# Computed effects of nanobody mutations at the helical and strand surface of a RelE/ParE family toxin

The target was a bacterial RelE/ParE family toxin from a type II toxin-antitoxin system.

Target sequence: MSFRLEIRDRASDEFIESYLWYEQQRNGLGEEFHDEVEEHFAFLRERPEGFAKWRGPYKKINLKRFPYIIVFRVVKDAVVVFSVFHTRRDPKRWGRRR

Starting nanobody, the first baseline, numbered sequentially along the chain: DVQLVESGGGSVQAGGSLRLSCAASGKTSHIINMGWFRQAPGKEREGVAAGSRLSGRTYYADSVKGRFTVSLDNAENTVYLQMNSLKPEDTALYYCAADNIPRRPNTRPSDYNYWGQGTQVTVSS

Predicted structure:
Amino acid sequence: MSFRLEIRDRASDEFIESYLWYEQQRNGLGEEFHDEVEEHFAFLRERPEGFAKWRGPYKKINLKRFPYIIVFRVVKDAVVVFSVFHTRRDPKRWGRRR
Amino acid sequence: DVQLVESGGGSVQAGGSLRLSCAASGKTSHIINMGWFRQAPGKEREGVAAGSRLSGRTYYADSVKGRFTVSLDNAENTVYLQMNSLKPEDTALYYCAADNIPRRPNTRPSDYNYWGQGTQVTVSS
Repeated sequence: MSFRLEIRDRASDEFIESYLWYEQQRNGLGEEFHDEVEEHFAFLRERPEGFAKWRGPYKKINLKRFPYIIVFRVVKDAVVVFSVFHTRRDPKRWGRRR
Repeated sequence: DVQLVESGGGSVQAGGSLRLSCAASGKTSHIINMGWFRQAPGKEREGVAAGSRLSGRTYYADSVKGRFTVSLDNAENTVYLQMNSLKPEDTALYYCAADNIPRRPNTRPSDYNYWGQGTQVTVSS
């Protein structure tokens, strides 16, 4: 039985912003980004429990071709996606303490 | 939150055309896919057509390919369904649906988060 997938507003906005940015860099690059994110979401719906905790209650999965992580939690029968986070741009790293 | 409101339903003779509209309001900036579903009396809701606001890709049920066209106006947060060559079998309550999940457009009802109230299409022979 697959899990229900939920996405928080922040994660949705991050994905859309990144998709559009990649399309501006090269026609079709945002499509490649979308494909990889979708592949990972499909995997998380089937097997979300195989990931170790990353920070507090959150788990992550790294994209292969793009410098992003998907930050999520498993809550009952749902995978809740909190962020699609760019790992190389951020002096404000996701989940950093201080 | 997202609200969807359909319009454009009505009665038409077989062979005729109708254009449905669905306007989205509220937190629309993160809607990725919009689409159309229909339900005839005594039948299960079935997918008709869907489109991506990002890529412009579309997906159609086999029963409507070549007759129906889905299109999106992202500036107006609106999806349209142009229905040509209508048949009595197309008679149904037509629903607009939307999702905010990064996935390709499809006709699976369980993949859509937001739903309109529906607009009736009746095709007489």

All structures and outcomes were computed, not measured: each effect came from comparing how a structure prediction model scored the interfaces.

## 1. p.Ser29Glu, p.Ile32Trp, p.Leu54Phe and p.Arg104Tyr

This candidate combined p.Ser29Glu and p.Ile32Trp in CDR1, p.Leu54Phe in CDR2 and p.Arg104Tyr in CDR3. The set was favored by the calculation over the starting design and became the new baseline. Ile32 had rested on the target's Phe15 and Ile16; Trp32 covered these and also reached target Tyr19 and His34. Phe54 kept Leu54's contacts with target Ile16 and Tyr19 but not the one with Phe15. Arg104 had formed salt bridges with target Glu31, Asp35 and Glu38, whereas Tyr104 lay against target His34 and Glu38 and hydrogen-bonded to Asp35. Glu29, like Ser29, made only marginal contact. Elsewhere, binder Arg57 added a salt bridge to target Asp35. The wider aromatic contact may have outweighed the lost charge pairs, but the four mutations were not separated.

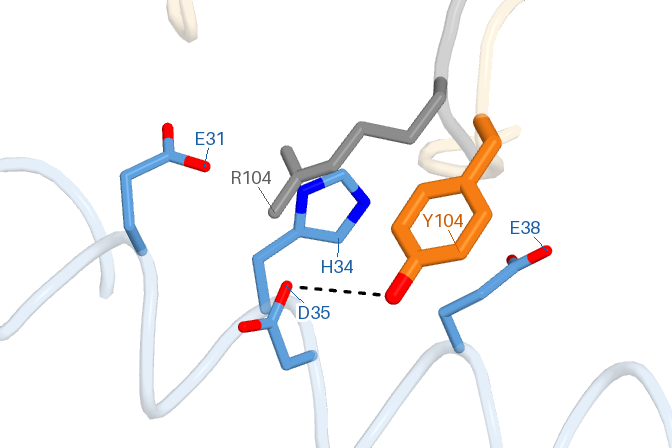
Close-up of p.Arg104Tyr, with the old side chain in gray, the new one in orange, and target residues Glu31, His34, Asp35 and Glu38 in blue. Here and below, any dashes link polar atoms that lie close in one sampled model; a bond that most other predictions lack is treated as absent in the text.

## 2. p.Lys27Trp and p.Tyr104Lys

p.Lys27Trp in CDR1 and p.Tyr104Lys in CDR3 were tested together. The pair was strongly disfavored by the calculation, and the baseline stood. At position 27 little changed, since both lysine and tryptophan only grazed the target's Asp9. At position 104, the lysine gained a salt bridge with target Asp35 and a backbone hydrogen bond to Glu38, but the tyrosine's contact with target His34 was gone. Binder His30 also lost its hydrogen bond to target Asp9. The loss of an aromatic ring beside His34 may have cost more than the new charge pair returned, although the two mutations could not be told apart.

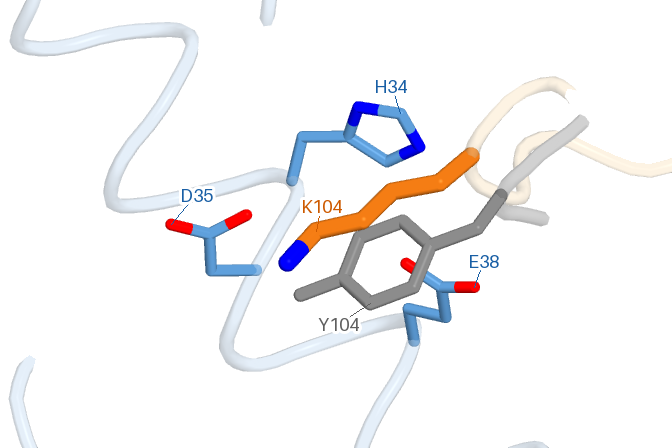
Close-up of p.Tyr104Lys, with target residues His34, Asp35 and Glu38.

## 3. p.Trp32Tyr, p.Ser55Gly, p.Ile101Val and p.Arg103Asp

Here the mutations were p.Trp32Tyr in CDR1, p.Ser55Gly in CDR2, and p.Ile101Val and p.Arg103Asp in CDR3. Together they were predicted to weaken binding greatly, so none was carried forward. In the baseline, Trp32 covered target Phe15, Ile16, Tyr19 and His34, while Ile101 sat against target Leu5, Glu6, Ile7 and Phe41. Ser55 made marginal contact with target Tyr19 and Glu31, and Arg103 lay near the target's Arg45, a residue of like charge. The model placed the changed binder too uncertainly for new contacts to be read. The cause therefore stayed open, and no single mutation could be blamed.

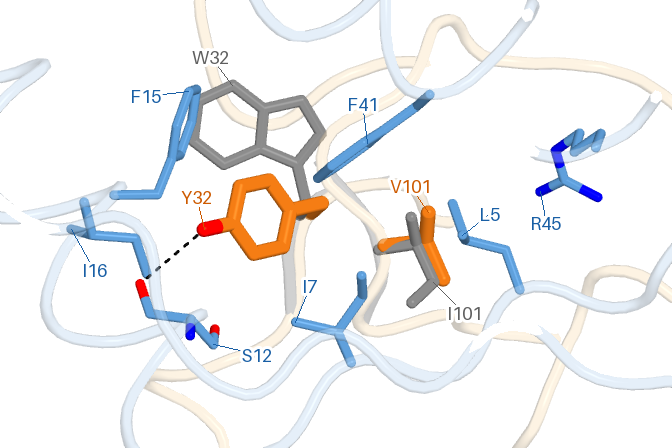
Close-up of p.Trp32Tyr and p.Ile101Val, with target residues Leu5, Ile7, Ser12, Phe15, Ile16, Phe41 and Arg45.

## 4. p.Arg57Phe

A single CDR2 mutation, p.Arg57Phe, made up this candidate. It was predicted to weaken binding by a large margin, and Arg57 was retained. The arginine had formed salt bridges with two acidic target residues, Glu31 and Asp35. Phenylalanine still lay against target Glu31 but made no contact with Asp35. The likely reason is charge: a neutral aromatic side chain could not replace the pairing with these two acids. Because nothing else was mutated, the effect could be assigned to position 57.

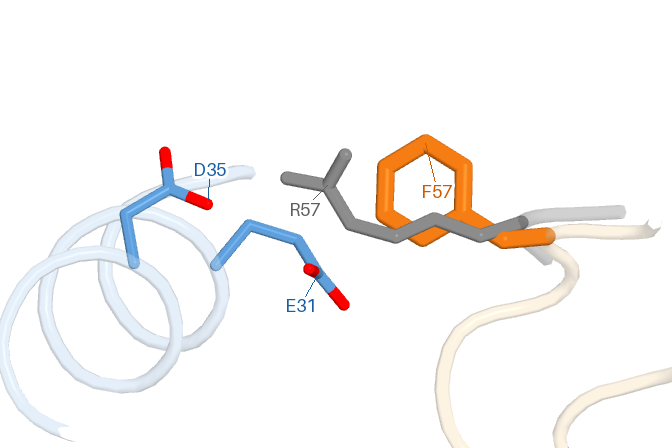
Close-up of p.Arg57Phe, with target residues Glu31 and Asp35.

## 5. p.Ser55Asn and p.Tyr104Glu

p.Ser55Asn in CDR2 was paired with p.Tyr104Glu in CDR3. The calculation strongly disfavored this candidate, leaving the baseline unchanged. Asn55 improved on the serine's marginal contacts by hydrogen-bonding to target Glu31 and lying against it. Glu104, in contrast, lost the tyrosine's contact with target His34 and its hydrogen bond to Asp35. It kept contact with target Glu38, including a backbone hydrogen bond, but its negative charge sat close to both Asp35 and Glu38. Repulsion between these like charges was a plausible cause, though the pair was tested only as a unit.

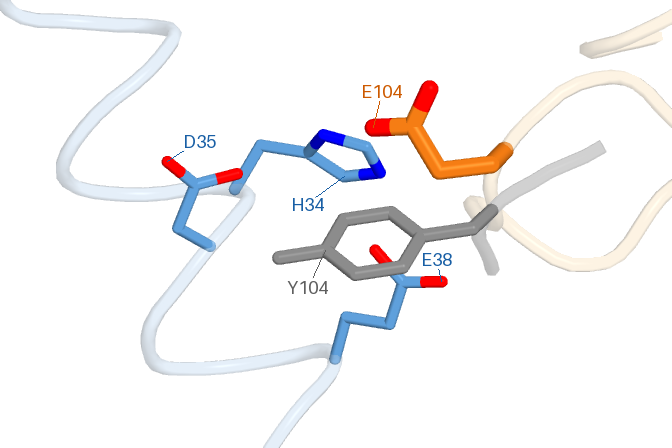
Close-up of p.Tyr104Glu, with target residues His34, Asp35 and Glu38.

## 6. p.Trp32Ile

p.Trp32Ile restored the starting residue at this CDR1 position while leaving the rest of the baseline intact. Binding was predicted to be far weaker, and Trp32 stayed. Isoleucine still met the target's Phe15 and Ile16 but no longer reached Tyr19 or His34. Nearby, binder His30 lost its contacts with target Ser12 and Asp13. Binder Asn100 gained contacts, including a side-chain hydrogen bond to the backbone of target Ile7, yet these did not rescue the candidate. The smaller, non-aromatic side chain probably covered too little of the surface. This single change showed how much the baseline depended on Trp32.

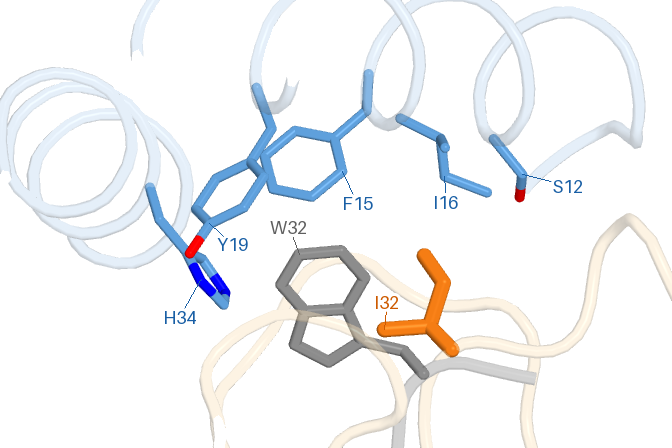
Close-up of p.Trp32Ile, with target residues Ser12, Phe15, Ile16, Tyr19 and His34.

## 7. p.Ser55Val, p.Asn100Asp, p.Ile101Val and p.Arg103Tyr

Four mutations were combined: p.Ser55Val in CDR2, with p.Asn100Asp, p.Ile101Val and p.Arg103Tyr in CDR3. A large loss of binding was predicted, and the baseline was kept. Before the change, Ser55 and Asn100 made only light contact with the target, the former at Tyr19 and Glu31, the latter at Ile7 and Ser12. Ile101 was more deeply involved, touching target Leu5, Glu6, Ile7 and Phe41, while Arg103 sat near target Arg45. None of the four new side chains was positioned reliably by the model. The contacts therefore offered no explanation, and the result did not count against any one mutation.

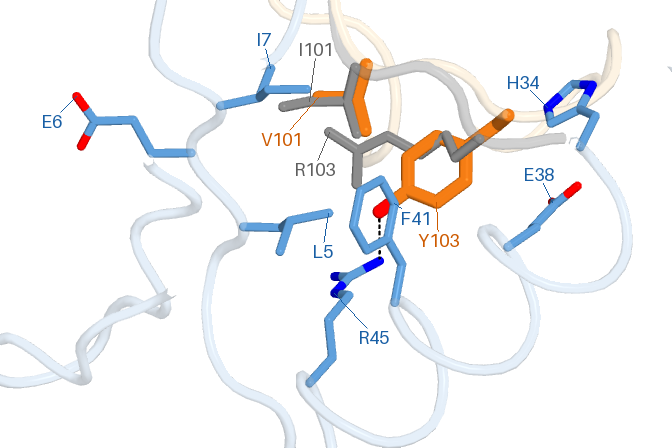
Close-up of p.Arg103Tyr and p.Ile101Val, with target residues Leu5, Glu6, Ile7, His34, Glu38, Phe41 and Arg45.

## 8. p.Asp111Tyr

In this candidate only p.Asp111Tyr, in CDR3, was introduced. It was disfavored by the calculation, and Asp111 was kept. The aspartate had formed a salt bridge with the target's Arg45. Tyrosine remained in contact with that arginine, lying against it, but carried no charge to pair with it. Binder Arg108 also moved out of the range at which its like charge had been close to target Arg45. That apparent relief did not compensate, which suggested that the lost salt bridge mattered more.

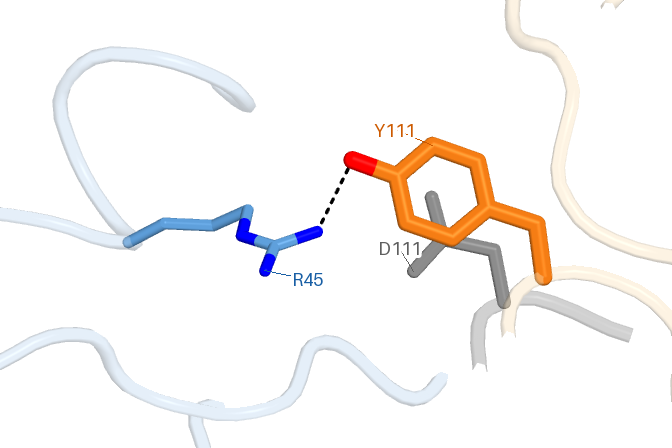
Close-up of p.Asp111Tyr, with target residue Arg45.

## 9. p.Asp111Ala

The same CDR3 position was changed again, this time by p.Asp111Ala. Once more, the mutation was predicted to weaken binding, and the baseline held. Alanine made no lasting contact with the target, so the salt bridge between binder Asp111 and target Arg45 disappeared without replacement. An uncharged residue had now been disfavored here whether it was large and aromatic or small. Both results fitted a need for negative charge opposite Arg45.

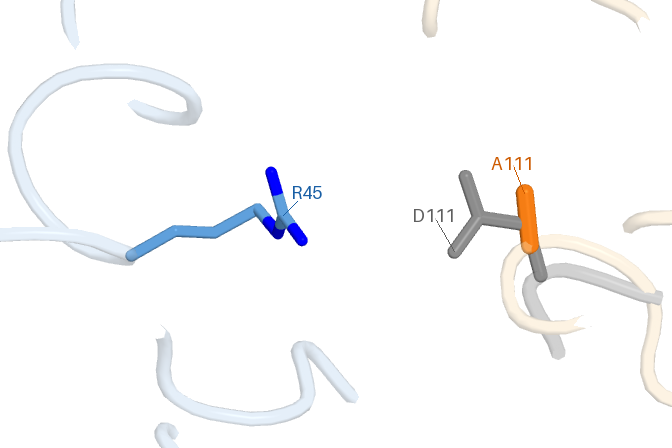
Close-up of p.Asp111Ala, with target residue Arg45.

## 10. p.Ile101Val

p.Ile101Val, previously seen only within larger sets, was tested by itself in CDR3. The calculation favored it, and Val101 entered the baseline. Valine touched the same target residues as isoleucine had: Leu5, Glu6, Ile7 and Phe41. The one recorded gain was elsewhere, where binder Arg108 came to lie against target Arg45. Both side chains are nonpolar and differ little in size, so the preserved contacts made sense, but they did not explain why valine came out ahead.

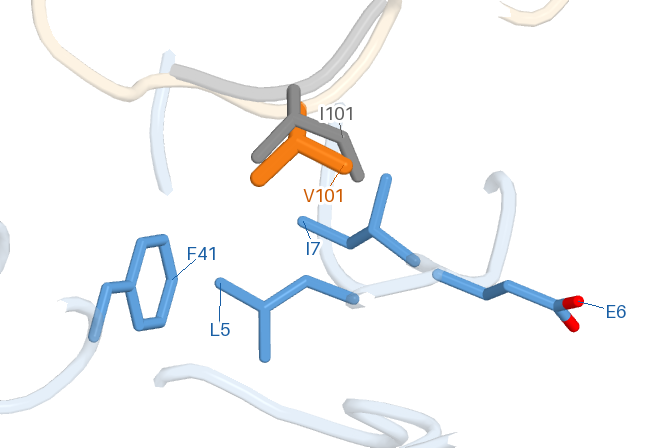
Close-up of p.Ile101Val, with target residues Leu5, Glu6, Ile7 and Phe41.

## 11. p.Gly56Ser and p.Arg108Asp

This candidate carried p.Gly56Ser in CDR2 and p.Arg108Asp in CDR3. Predicted binding was essentially unchanged, so neither mutation was adopted. Position 56 had no steady contact with the target before or after. Arg108 had lain against target Arg45 despite their like charges; Asp108 removed that clash but formed no steady contact of its own. The relief and the lost contact may simply have offset each other.

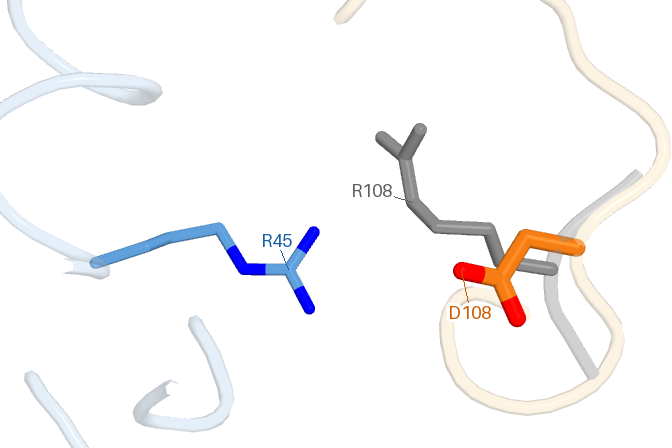
Close-up of p.Arg108Asp, with target residue Arg45.

## 12. p.Asp99Gly and p.Arg108Asp

p.Arg108Asp was tested again, now alongside p.Asp99Gly, also in CDR3. This pair was predicted to strengthen binding, and both mutations joined the baseline. Position 99 touched nothing on the target in either form. Asp108, however, now formed a salt bridge with target Arg45, where the arginine had placed a like charge. Other binder residues gained contacts too: Phe54 with target Leu20, Asn100 with Ile7 and Arg103 with Glu38. Opposite charge beside Arg45 was a reasonable explanation, but p.Arg108Asp had made no difference in its earlier pairing, so the share owed to p.Asp99Gly remained unknown.

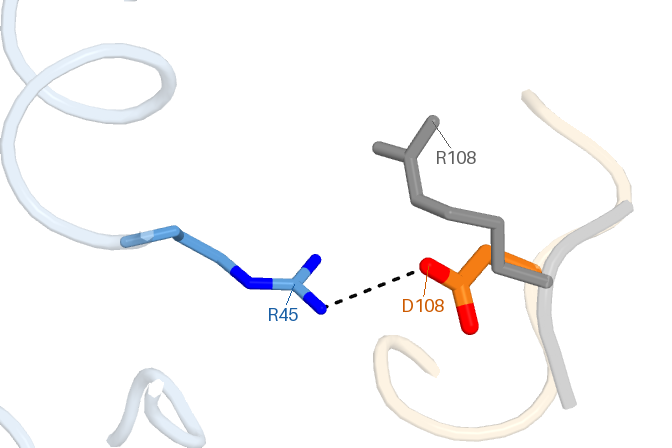
Close-up of p.Arg108Asp, with target residue Arg45.

## 13. p.Gly56Ser and p.Ser110Glu

p.Gly56Ser returned in CDR2, this time with p.Ser110Glu in CDR3. The calculation neither favored nor disfavored the pair, and the baseline was retained. Residue 56 again stayed clear of the target. Ser110 had hydrogen-bonded to target Arg45, while Glu110 made only slight contact with target Arg4 and Arg45. Binder Asp108 and Asp111 already supplied negative charge to Arg45, which may be why another acid added nothing.

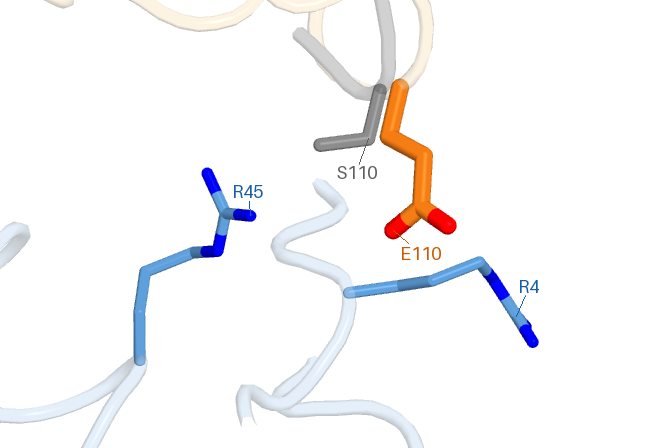
Close-up of p.Ser110Glu, with target residues Arg4 and Arg45.

## 14. p.His30Glu and p.Val101Met

The mutations here were p.His30Glu in CDR1 and p.Val101Met in CDR3. Together they were predicted to weaken binding severely, and the baseline was unchanged. His30 had hydrogen-bonded to target Asp9 and Asp13 and lain against Asp9 and Ser12; Glu30 instead brought a negative charge close to both aspartates. Met101 kept the valine's contacts with target Leu5, Glu6 and Ile7 but lost Phe41. Farther away, binder Ser110 and Asp111 both lost their bonds to target Arg45. Charge repulsion at position 30 was a likely contributor, though the effect of methionine was not isolated.

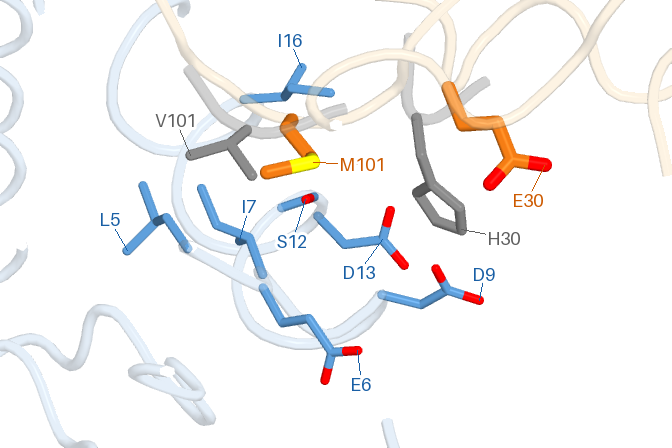
Close-up of p.Val101Met and p.His30Glu, with target residues Leu5, Glu6, Ile7, Asp9, Ser12, Asp13 and Ile16.

## 15. p.His30Asn, p.Trp32Val, p.Arg57His and p.Arg103Gln

All three loops were altered by p.His30Asn and p.Trp32Val in CDR1, p.Arg57His in CDR2 and p.Arg103Gln in CDR3. The combination was strongly disfavored by the calculation and was not kept. Asn30 preserved contact with target Ser12 and a hydrogen bond to Asp13, but lost Asp9. Val32 only grazed target His34, giving up Phe15, Ile16 and Tyr19. His57 no longer formed salt bridges with target Glu31 and Asp35, and Gln103 lost the one with Glu38. Binder Phe54 and Ser55 gained some contacts, without rescuing the design. The shared loss of aromatic cover and charge pairing probably explained the result, but not how much each mutation cost.

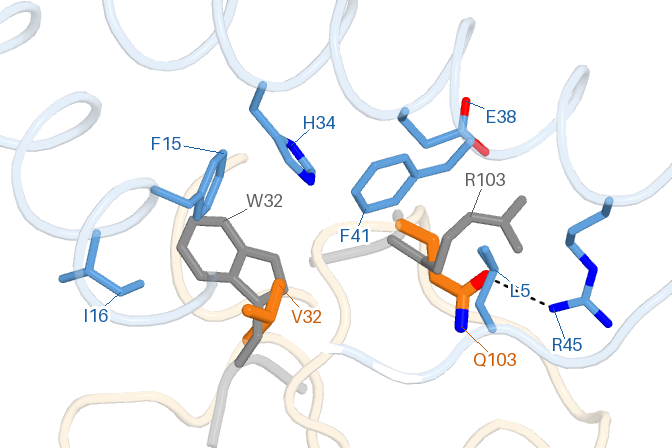
Close-up of p.Arg103Gln and p.Trp32Val, with target residues Leu5, Phe15, Ile16, His34, Glu38, Phe41 and Arg45.

## 16. p.Phe54Thr, p.Arg57Ile, p.Asn100Asp and p.Tyr104Glu

This set contained p.Phe54Thr and p.Arg57Ile in CDR2, plus p.Asn100Asp and p.Tyr104Glu in CDR3. Binding was predicted to become much weaker, and the baseline remained in place. Phe54 had covered target Ile16, Tyr19 and Leu20, and Arg57 had paired with Glu31 and Asp35. Asn100 had touched target Ile7, while Tyr104 had met His34, Asp35 and Glu38, with a hydrogen bond to Asp35. The mutated complex was not modelled with enough certainty to show what replaced these contacts. The outcome could not be divided among the four mutations.

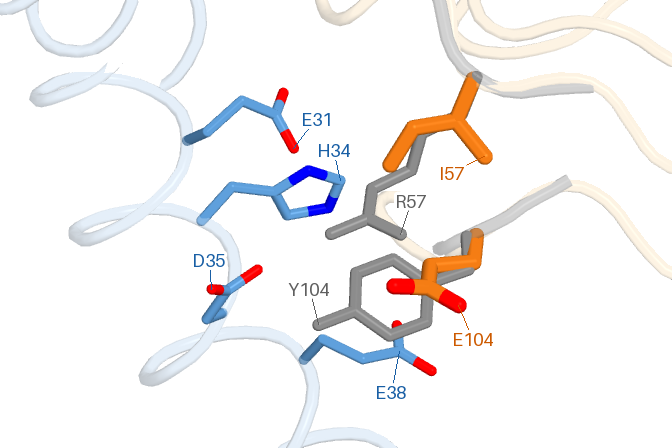
Close-up of p.Tyr104Glu and p.Arg57Ile, with the variant laid onto the earlier design's pose and target residues Glu31, His34, Asp35 and Glu38.

## 17. p.Ser110Glu

p.Ser110Glu was now examined alone in CDR3. It was predicted to leave binding about the same, and Ser110 was kept. The serine's hydrogen bond to target Arg45 gave way to a salt bridge between Glu110 and that same arginine. As in the earlier pairing, acidic neighbors already facing Arg45 may have left little for an additional charge to contribute.

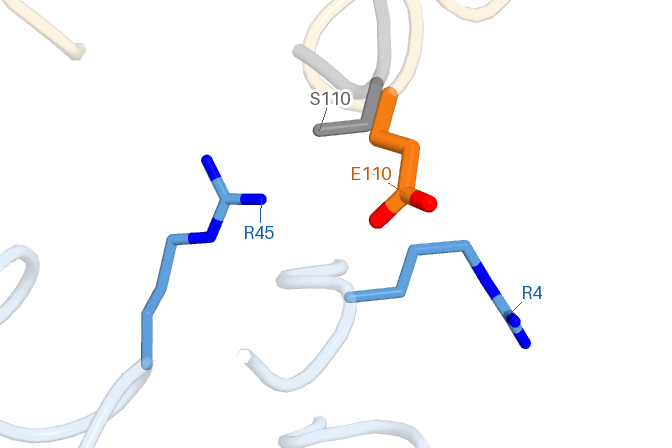
Close-up of p.Ser110Glu, with target residues Arg4 and Arg45.

## 18. p.Gly56Ser and p.Asn113Asp

p.Gly56Ser in CDR2 was combined with p.Asn113Asp in CDR3. The pair was favored by the calculation and was carried into the baseline. Neither position had steady contact with the target before or after mutation. Elsewhere, binder Ser55 gained a hydrogen bond to target Glu31, while Asn100 lost its contact with Ile7. These small shifts did not clearly account for the gain. p.Gly56Ser had made no difference in two other pairings, but p.Asn113Asp was not tested alone, so the credit stayed unassigned.

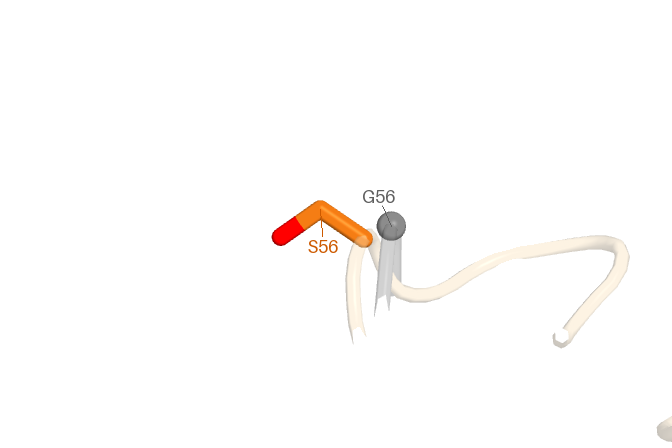
Close-up of p.Gly56Ser, with no target residue close enough to be drawn.

## 19. p.Phe54Leu

p.Phe54Leu restored the starting residue at this CDR2 position. No meaningful change in binding was predicted, and Phe54 was retained. Leucine kept the contacts with target Ile16 and Leu20 but lost Tyr19, and binder Arg103 no longer touched target Leu5. Both side chains are nonpolar, which may be why either was tolerated against this patch.

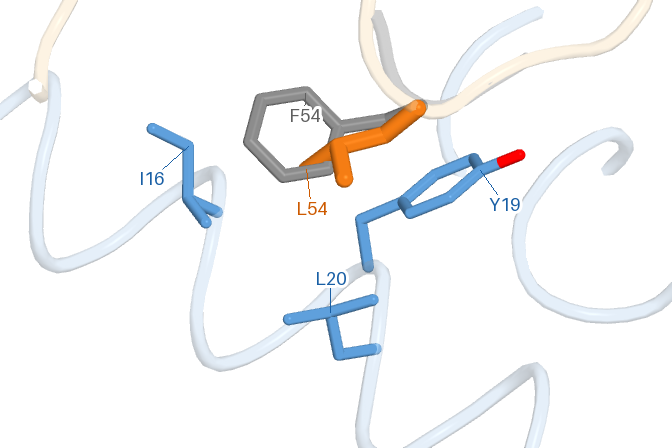
Close-up of p.Phe54Leu, with target residues Ile16, Tyr19 and Leu20.

## Overall best design

The best design was the baseline established by candidate 18, with p.Gly56Ser and p.Asn113Asp added to the earlier accepted mutations. It was predicted to bind far more strongly than the starting nanobody, and its modelled interface was confident.

Best design: DVQLVESGGGSVQAGGSLRLSCAASGKTEHIWNMGWFRQAPGKEREGVAAGSRFSSRTYYADSVKGRFTVSLDNAENTVYLQMNSLKPEDTALYYCAAGNVPRYPNTDPSDYDYWGQGTQVTVSS

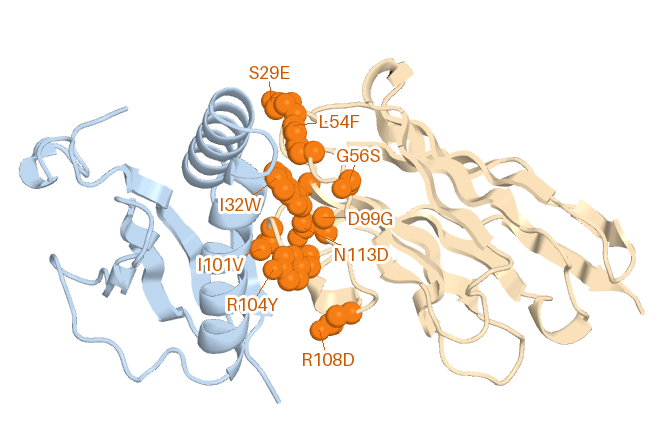
The whole final complex, with the target in pale blue, the binder in pale orange, and side chains that differ from the start as orange spheres.

## What this target wanted from a binder

The predictions favored a broad aromatic residue at binder position 32, against target Phe15, Ile16, Tyr19 and His34. Replacing Trp32 with isoleucine alone was costly; tyrosine and valine also failed, but only within larger sets. Position 54 needed a nonpolar side chain, with phenylalanine and leucine about equal. At position 101, valine was preferred to isoleucine against target Leu5, Glu6, Ile7 and Phe41, while methionine appeared only in a failed pair.

Charge had to match its surroundings. Arg57 faced target Glu31 and Asp35, and its loss to phenylalanine alone was heavily penalized. Asp111 faced target Arg45, where both uncharged replacements were disfavored. Asp108 could also pair with Arg45, but its benefit was uncertain because it was neutral in one pairing and favored in another. At position 110, serine and glutamate served equally well.

Tyr104 suited the mixed site formed by target His34, Asp35 and Glu38, and sets containing lysine or glutamate there did poorly. His30 near target Asp9 and Asp13, and Arg103 beside target Glu38, were likewise best left alone, though their replacements were never tested singly. The clearest things to avoid were removing the positive charge at position 57, the negative charge at 111 or the aromatic bulk at 32. Placing acids near the target's own acidic residues also looked unwise, although that evidence came only from combined mutations.